# Changes to a nanobody against a Flavobacteriia thioredoxin family protein

Target, a thioredoxin family protein from Flavobacteriia: MSKFGELIDAQVPVLIDFFTEWHEQSISMNETIRHVAAALGDKARVIKIDVDKNKELAEALRIKGLPTFMIYKNGQMVWRQSGEFDANTLITIIQEQA

Starting nanobody, numbered sequentially along the chain: QVKLQESGGGLVQPGESLTLSCAVSVRDFSRLALGWYRQAPGKQREMVASITRKGITWYLDSVKGRFTVSRDNTKNTVKLQMNSLKPEDTAIYYCNALDIRPTSVSSYWGQGTQVTVSS

Co-folded model of the target and the binder:
Amino acid sequence: MSKFGELIDAQVPVLIDFFTEWHEQSISMNETIRHVAAALGDKARVIKIDVDKNKELAEALRIKGLPTFMIYKNGQMVWRQSGEFDANTLITIIQEQA
Amino acid sequence: QVKLQESGGGLVQPGESLTLSCAVSVRDFSRLALGWYRQAPGKQREMVASITRKGITWYLDSVKGRFTVSRDNTKNTVKLQMNSLKPEDTAIYYCNALDIRPTSVSSYWGQGTQVTVSS
Repeated sequence: MSKFGELIDAQVPVLIDFFTEWHEQSISMNETIRHVAAALGDKARVIKIDVDKNKELAEALRIKGLPTFMIYKNGQMVWRQSGEFDANTLITIIQEQA
Repeated sequence: QVKLQESGGGLVQPGESLTLSCAVSVRDFSRLALGWYRQAPGKQREMVASITRKGITWYLDSVKGRFTVSRDNTKNTVKLQMNSLKPEDTAIYYCNALDIRPTSVSSYWGQGTQVTVSS
């Protein structure tokens, strides 16, 4: 099982934030992501992946816009979208996957 | 396409209760995730409660045990029962609906209803 496969192999929803350190919009989501993690606690897993440090994975997943968010449940992608989101919207989307 | 209308707001004394209701005009109400938000003067809008399609609820810590969100998929309504109201609950309350698809999310809002708890 790949390292990415291990990260998404969880019974709780896994939110993944694909970002890069030079992209202002993806950096601006840091406080939102902290809010989501605090609000959901152990009911969700929140992971950030730097696309510049994971270029083969980003290419395989066809990451084109930043930030890109994905939600996995039981190893399956159940939602993905590029762009900025507020914390409450992300919380609600994640809870829909529980 | 999706229209939301809140009702049930008003002026109450501390410790009293109110029930807010949101009527949702949509083709498939059972598909929506629903929530209640509030905004006090000079403050940012905050989520108070939400309820998923499956009935899983979430509450802001300051309202847990006092507020209850519920949905009626037969009448296309979402309700917020607000008990033990406090002056800090004074705000405009908004109904929200999310249509979550695998690659998109659409958000719809009502116009709000005022709740005032006298101090």

All structures and effects were computed rather than measured, by comparing predicted interfaces.

## I56D + L98I

With I56D + L98I, the binder was predicted to grip the target less well. In CDR2, Ile56 had rested against target Ala98, whereas the charged Asp56 found no steady partner. In CDR3, Ile98 reached target Thr92 as leucine had, but binder Arg101 lost its backbone hydrogen bond to target Trp79. The starting design was kept.

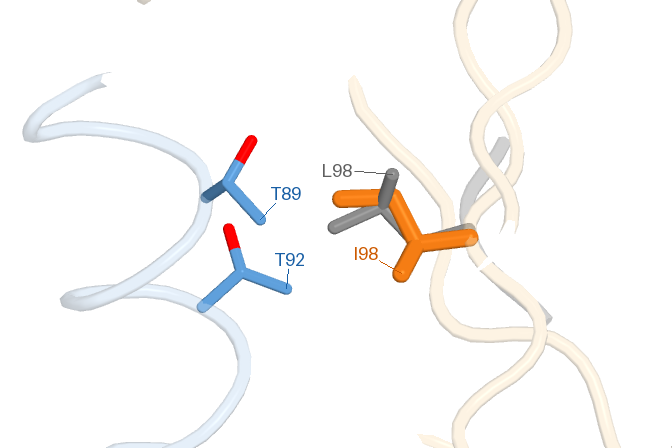
L98I beside target Thr89 and Thr92, with the old side chain gray, the new one orange and target residues blue. Only one of the repeated predictions is pictured each time, with dashes for its possible hydrogen bonds; only those that persist from model to model count as bonds in the text.

## I56R + S104E

The modelled interaction of the I56R + S104E variant also lost strength. Arg56 preserved the contact with target Ala98. In CDR3, Ser104 had grazed target Trp79 and Gln81, while Glu104 brushed only Gln81. Binder Arg101 again lost its bond to target Trp79, a possible source of the decline.

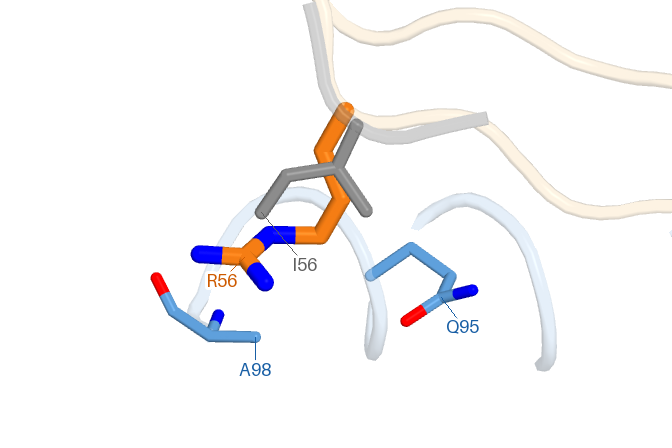
I56R with target Gln95 and Ala98.

## R53K + W58F

For this binder, R53K + W58F was predicted to help binding. Both changes lay in CDR2. Lys53 kept arginine's contact and backbone hydrogen bond with target Glu96. Trp58 had leaned on target Gln95, and Phe58 reached Ala39 and Ile91 as well. The smaller ring may have settled more easily against those hydrophobic side chains, though neither change was tested alone. This became the best design so far.

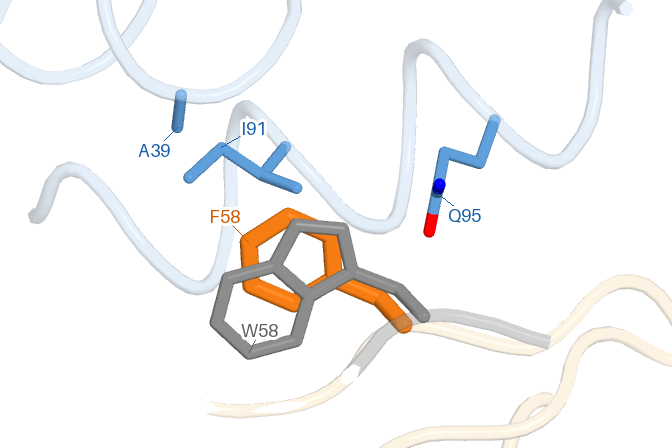
W58F with target Ala39, Ile91 and Gln95.

## T52R + F58N + T103W

T52R + F58N + T103W made the binder far worse in the prediction, with no reliable placement on the target. In CDR2, Thr52 had lain against target Gln95 and Glu96, and Phe58 against Ala39, Ile91 and Gln95. Thr103 in CDR3 had only skimmed the target's Trp79–Gln81 strand. Added bulk or the missing ring could have been responsible.

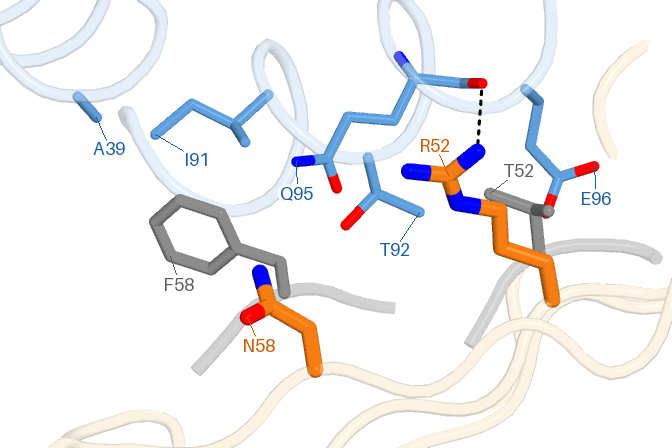
T52R and F58N with target Ala39, Ile91, Thr92, Gln95 and Glu96.

## T52I + F58Y + T103N

Against the target, the T52I + F58Y + T103N variant was predicted to outperform the best design so far. Ile52 kept only Glu96 of threonine's target partners, Tyr58 kept only Gln95 of phenylalanine's, and Asn103 remained peripheral.

The gains appeared elsewhere. Binder Lys54 hydrogen-bonded to the backbone of target Ala98, binder Ser104 made a backbone hydrogen bond to target Trp79, and binder Val105 reached target Thr89. This suggested a subtle reseating of both loops. All three changes were carried forward.

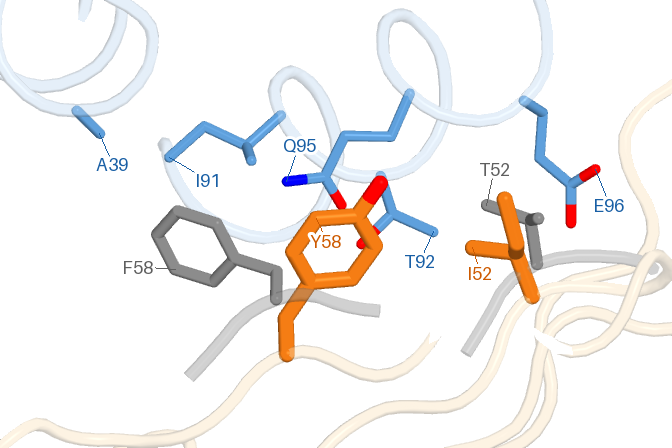
T52I and F58Y with target Ala39, Ile91, Thr92, Gln95 and Glu96.

## Y58T + I100M + P102K

With Y58T + I100M + P102K, the predicted grip was much poorer, and the binder's position became uncertain. Tyr58 had covered target Gln95. In CDR3, Ile100 had sat against target Ile93 and Glu96, and Pro102 had bonded backbone to backbone with target Arg80. Flexible methionine and lysine may have held that loop less firmly.

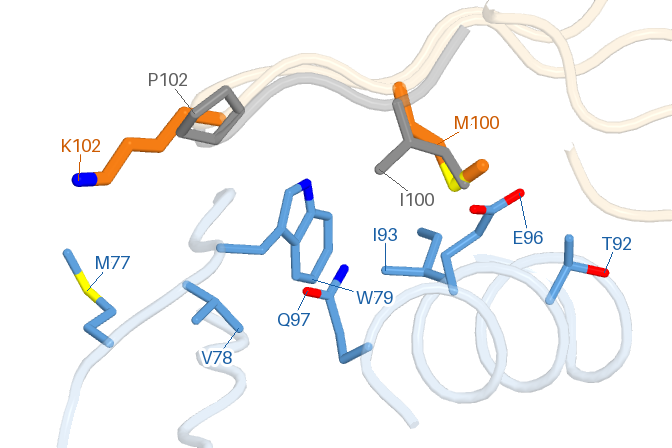
I100M and P102K with target Met77, Val78, Trp79, Thr92, Ile93, Glu96 and Gln97.

## Y58N + S104F

The computed interaction of the Y58N + S104F variant weakened sharply. Asn58 replaced the ring's packing against target Gln95 with a hydrogen bond, while bulky Phe104 lost serine's bond to target Trp79 and merely grazed the strand. Binder framework Tyr37 also left target Asn88, and binder Val105 left target Thr89. The new bond apparently could not offset these losses.

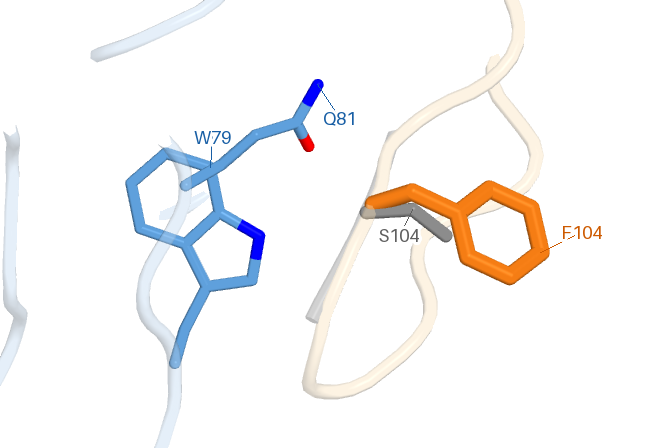
S104F with target Trp79 and Gln81.

## A33I + Y58H + L98I

A33I + Y58H + L98I was predicted to hinder binding severely, and no dependable complex emerged. Ala33 in CDR1 had touched target Glu96, Tyr58 had met Gln95, and Leu98 had spanned Thr89 and Thr92. Isoleucine branches close to the backbone and may have fitted poorly against this helix, but the cause remained unresolved.

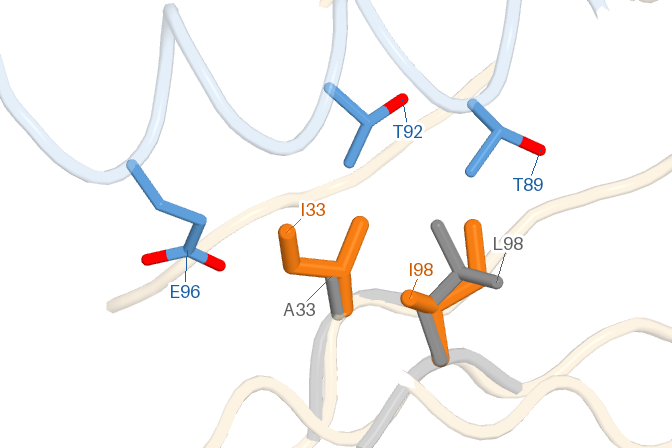
L98I and A33I, overlaid on the earlier design's pose, with target Thr89, Thr92 and Glu96.

## L98S + I100L + P102D

L98S + I100L + P102D made the binder a far weaker predicted partner, again without a trustworthy pose. The replaced residues had engaged the target's helix from Thr89 to Glu96 and the backbone of its Arg80. Serine offered less nonpolar surface, leucine shifted the branch point, and aspartate removed proline's constraint, so several explanations were possible.

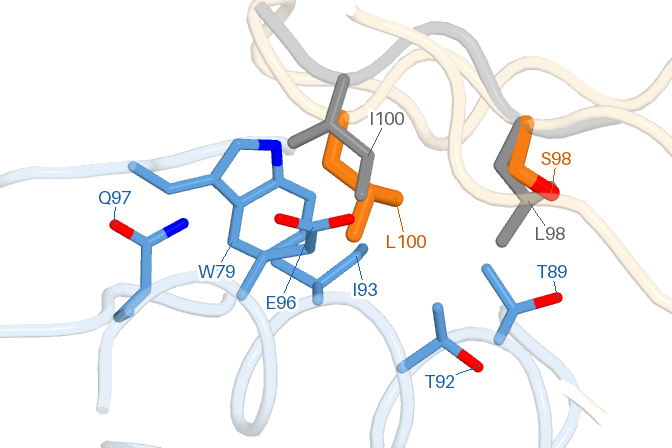
I100L and L98S, overlaid on the earlier design's pose, with target Trp79, Thr89, Thr92, Ile93, Glu96 and Gln97.

## I100H + P102W

The I100H + P102W variant performed far below the best design so far in the prediction, and could not be placed with confidence. Aromatic rings replaced the compact residues that had met target Ile93, Glu96 and Arg80. They may have been too bulky for a loop lying between the target's helix and strand.

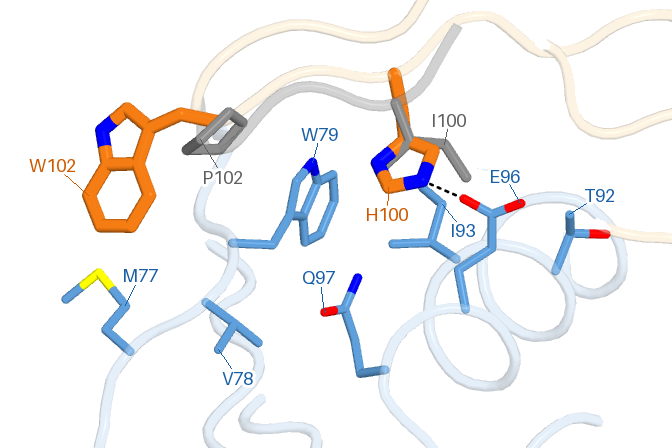
I100H and P102W with target Met77, Val78, Trp79, Thr92, Ile93, Glu96 and Gln97.

## L98I + S104K

With L98I + S104K, the binder was expected to hold the target much less well. Ile98 kept target Thr92 but lost Thr89. Lys104 lost serine's backbone bond to target Trp79, and binder Arg101 lost its own. Binder Val105 traded target Phe85 and Thr89 for Trp79, suggesting that CDR3 had slipped.

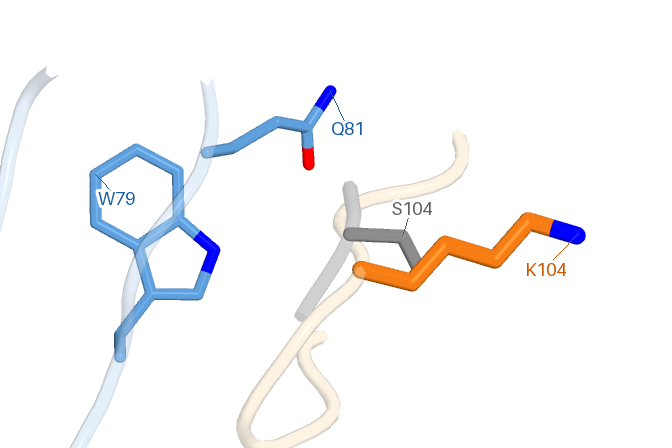
S104K with target Trp79 and Gln81.

## K54Q + Y58V + R101D

The modelled interaction of the K54Q + Y58V + R101D variant lost considerable strength. Gln54 lacked lysine's bond to target Ala98, Val58 scarcely reached target Gln95, and binder Lys53 lost its bond to target Glu96. Asp101 retained the bond to target Trp79, as a main-chain interaction can despite a charge reversal. The visible losses thus lay in CDR2.

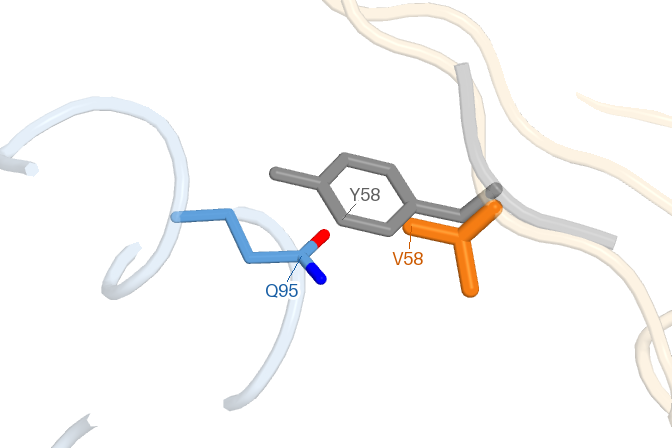
Y58V with target Gln95.

## I52T + S104D

For this binder, I52T + S104D was predicted to hinder binding. Thr52 regained target Gln95 alongside Glu96, and Asp104 made its backbone bond to target Gln81 instead of Trp79. Binder Lys54 lost target Ala98, while binder Leu98 and Val105 both lost target Thr89. Much of the network that had arrived with Ile52, Tyr58 and Asn103 came undone.

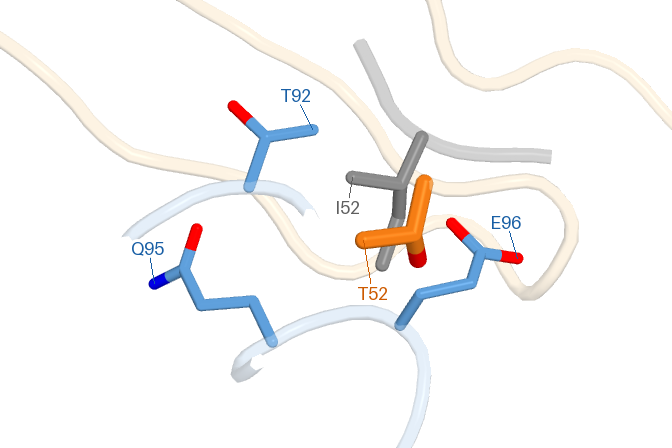
I52T with target Thr92, Gln95 and Glu96.

## P102Y + S104V

P102Y + S104V made predicted binding far worse and left the binding mode uncertain. Pro102 and Ser104 had formed backbone bonds with target Arg80 and Trp79. Such bonds depend on loop shape, which the larger replacements may have disturbed.

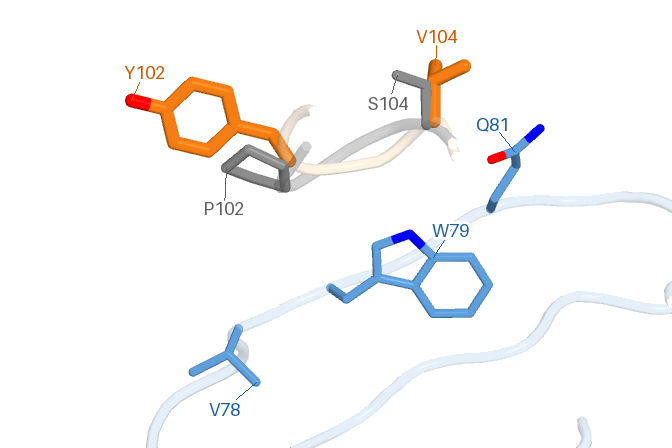
P102Y and S104V, overlaid on the earlier design's pose, with target Val78, Trp79 and Gln81.

## A33N + Y58S

The A33N + Y58S variant was predicted to perform much worse than the best design so far. Where alanine had simply touched target Glu96, Asn33 hydrogen-bonded to it and reached Thr92. Binder Lys53 exchanged its backbone bond for a salt bridge with target Glu96, and binder Lys54 bonded to that residue's backbone. However, binder Ile52 lost target Glu96, and Ser58 hardly met target Gln95. The extra polar contacts seemingly did not repay the lost packing.

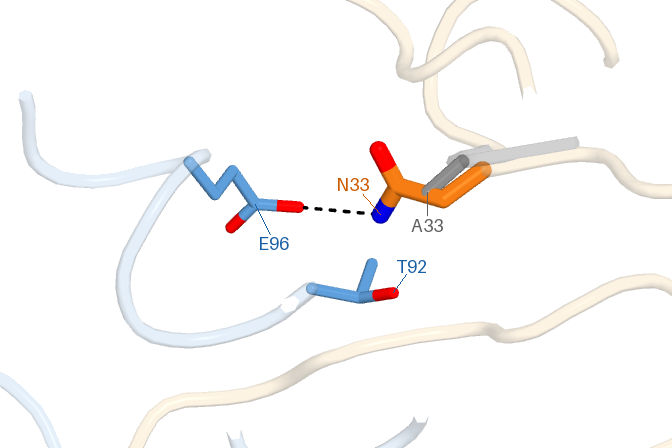
A33N with target Thr92 and Glu96.

## S50K + S107K

With S50K + S107K, the binder was predicted to grip the target better. Neither serine had made steady contact. Lys50 in CDR2 hydrogen-bonded to target Thr92 and Gln95, while Lys107 in CDR3 formed a salt bridge with target Asp86 and a hydrogen bond to Thr89. Lysine's length probably brought these polar partners within reach without disrupting existing contacts. The pair joined the best design so far.

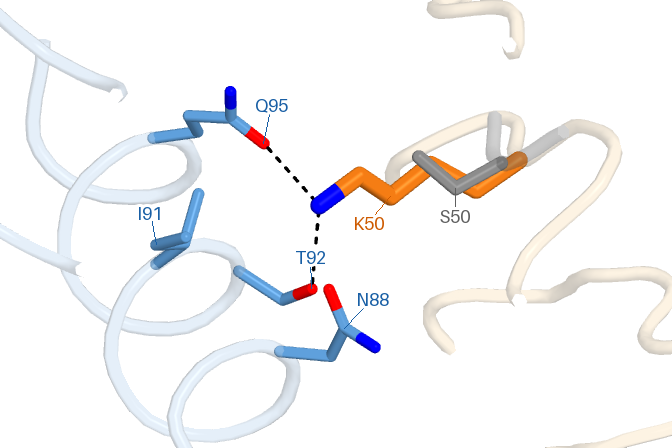
S50K with target Asn88, Ile91, Thr92 and Gln95.

## K53Y + I100L

The computed interaction of the K53Y + I100L variant lost much of its strength. Tyr53 kept the backbone bond to target Glu96 but removed a positive charge near that acid. Leu100 added target Trp79 to isoleucine's partners, and binder Ile52 gained target Gln95, yet binder Arg101 lost its bond to target Trp79. The contacts did not fully explain so large a drop.

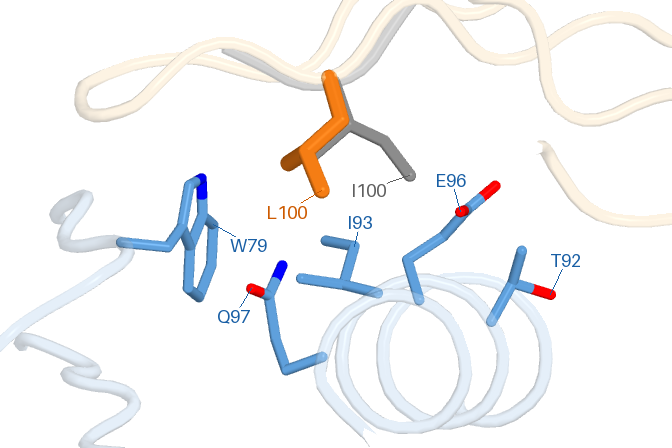
I100L with target Trp79, Thr92, Ile93, Glu96 and Gln97.

## I52Y + K54L + Y58W

I52Y + K54L + Y58W was predicted to hinder binding greatly. Tyr52 spread beyond target Glu96 to Thr92 and Gln95, and binder framework Met47 met target Asn88. But Leu54, lacking lysine's amino group, lost target Ala98, Trp58 made no lasting contact, and binder Lys50 lost its bond to target Gln95. The larger rings may have crowded each other and their neighbors.

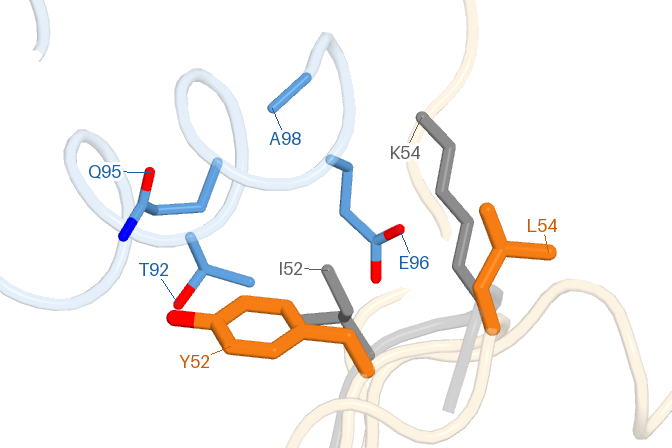
I52Y and K54L with target Thr92, Gln95, Glu96 and Ala98.

## The final design and the target's preferences

The best design overall carried S50K + T52I + R53K + W58Y + T103N + S107K. It was predicted to bind far better than the start, with a confidently modelled interface.

Final sequence: QVKLQESGGGLVQPGESLTLSCAVSVRDFSRLALGWYRQAPGKQREMVAKIIKKGITYYLDSVKGRFTVSRDNTKNTVKLQMNSLKPEDTAIYYCNALDIRPNSVSKYWGQGTQVTVSS

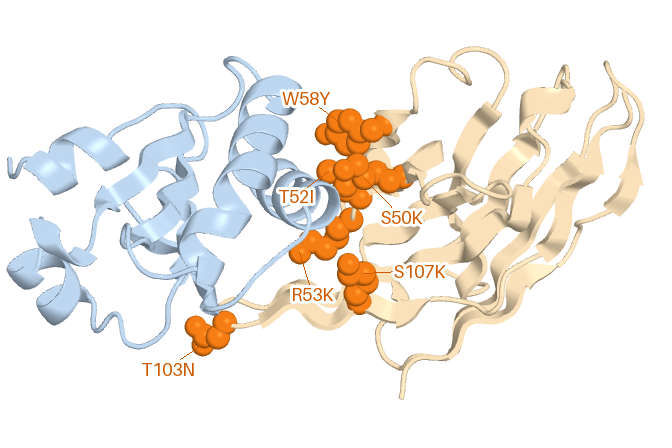
The whole final complex, with the target pale blue, the binder pale orange and side chains that differ from the start as orange spheres.

Along the target's Asn88–Glu96 helix, the predictions favored hydrophobic and aromatic cover from binder Tyr37, Ile52, Leu98, Ile100 and Val105, with a single six-membered ring at binder position 58 against target Gln95. Around that surface they favored long, positively charged side chains: binder Lys50 for target Thr92 and Gln95, Lys107 for Asp86 and Thr89, Lys53 beside Glu96, and Lys54 for the Ala98 backbone.

At the target's Trp79–Gln81 strand, they favored backbone hydrogen bonds from binder Arg101, Pro102, Ser104 and Val105, with rigid proline and small serine left in place.

They disfavored variants that replaced binder Leu98 or Ile100, even with isomers, replaced Pro102, enlarged Ala33 or Ser104, put arginine or tyrosine at 52, or put small or more polar residues at 58. Because changes always came in groups, these preferences remained inferences rather than isolated effects.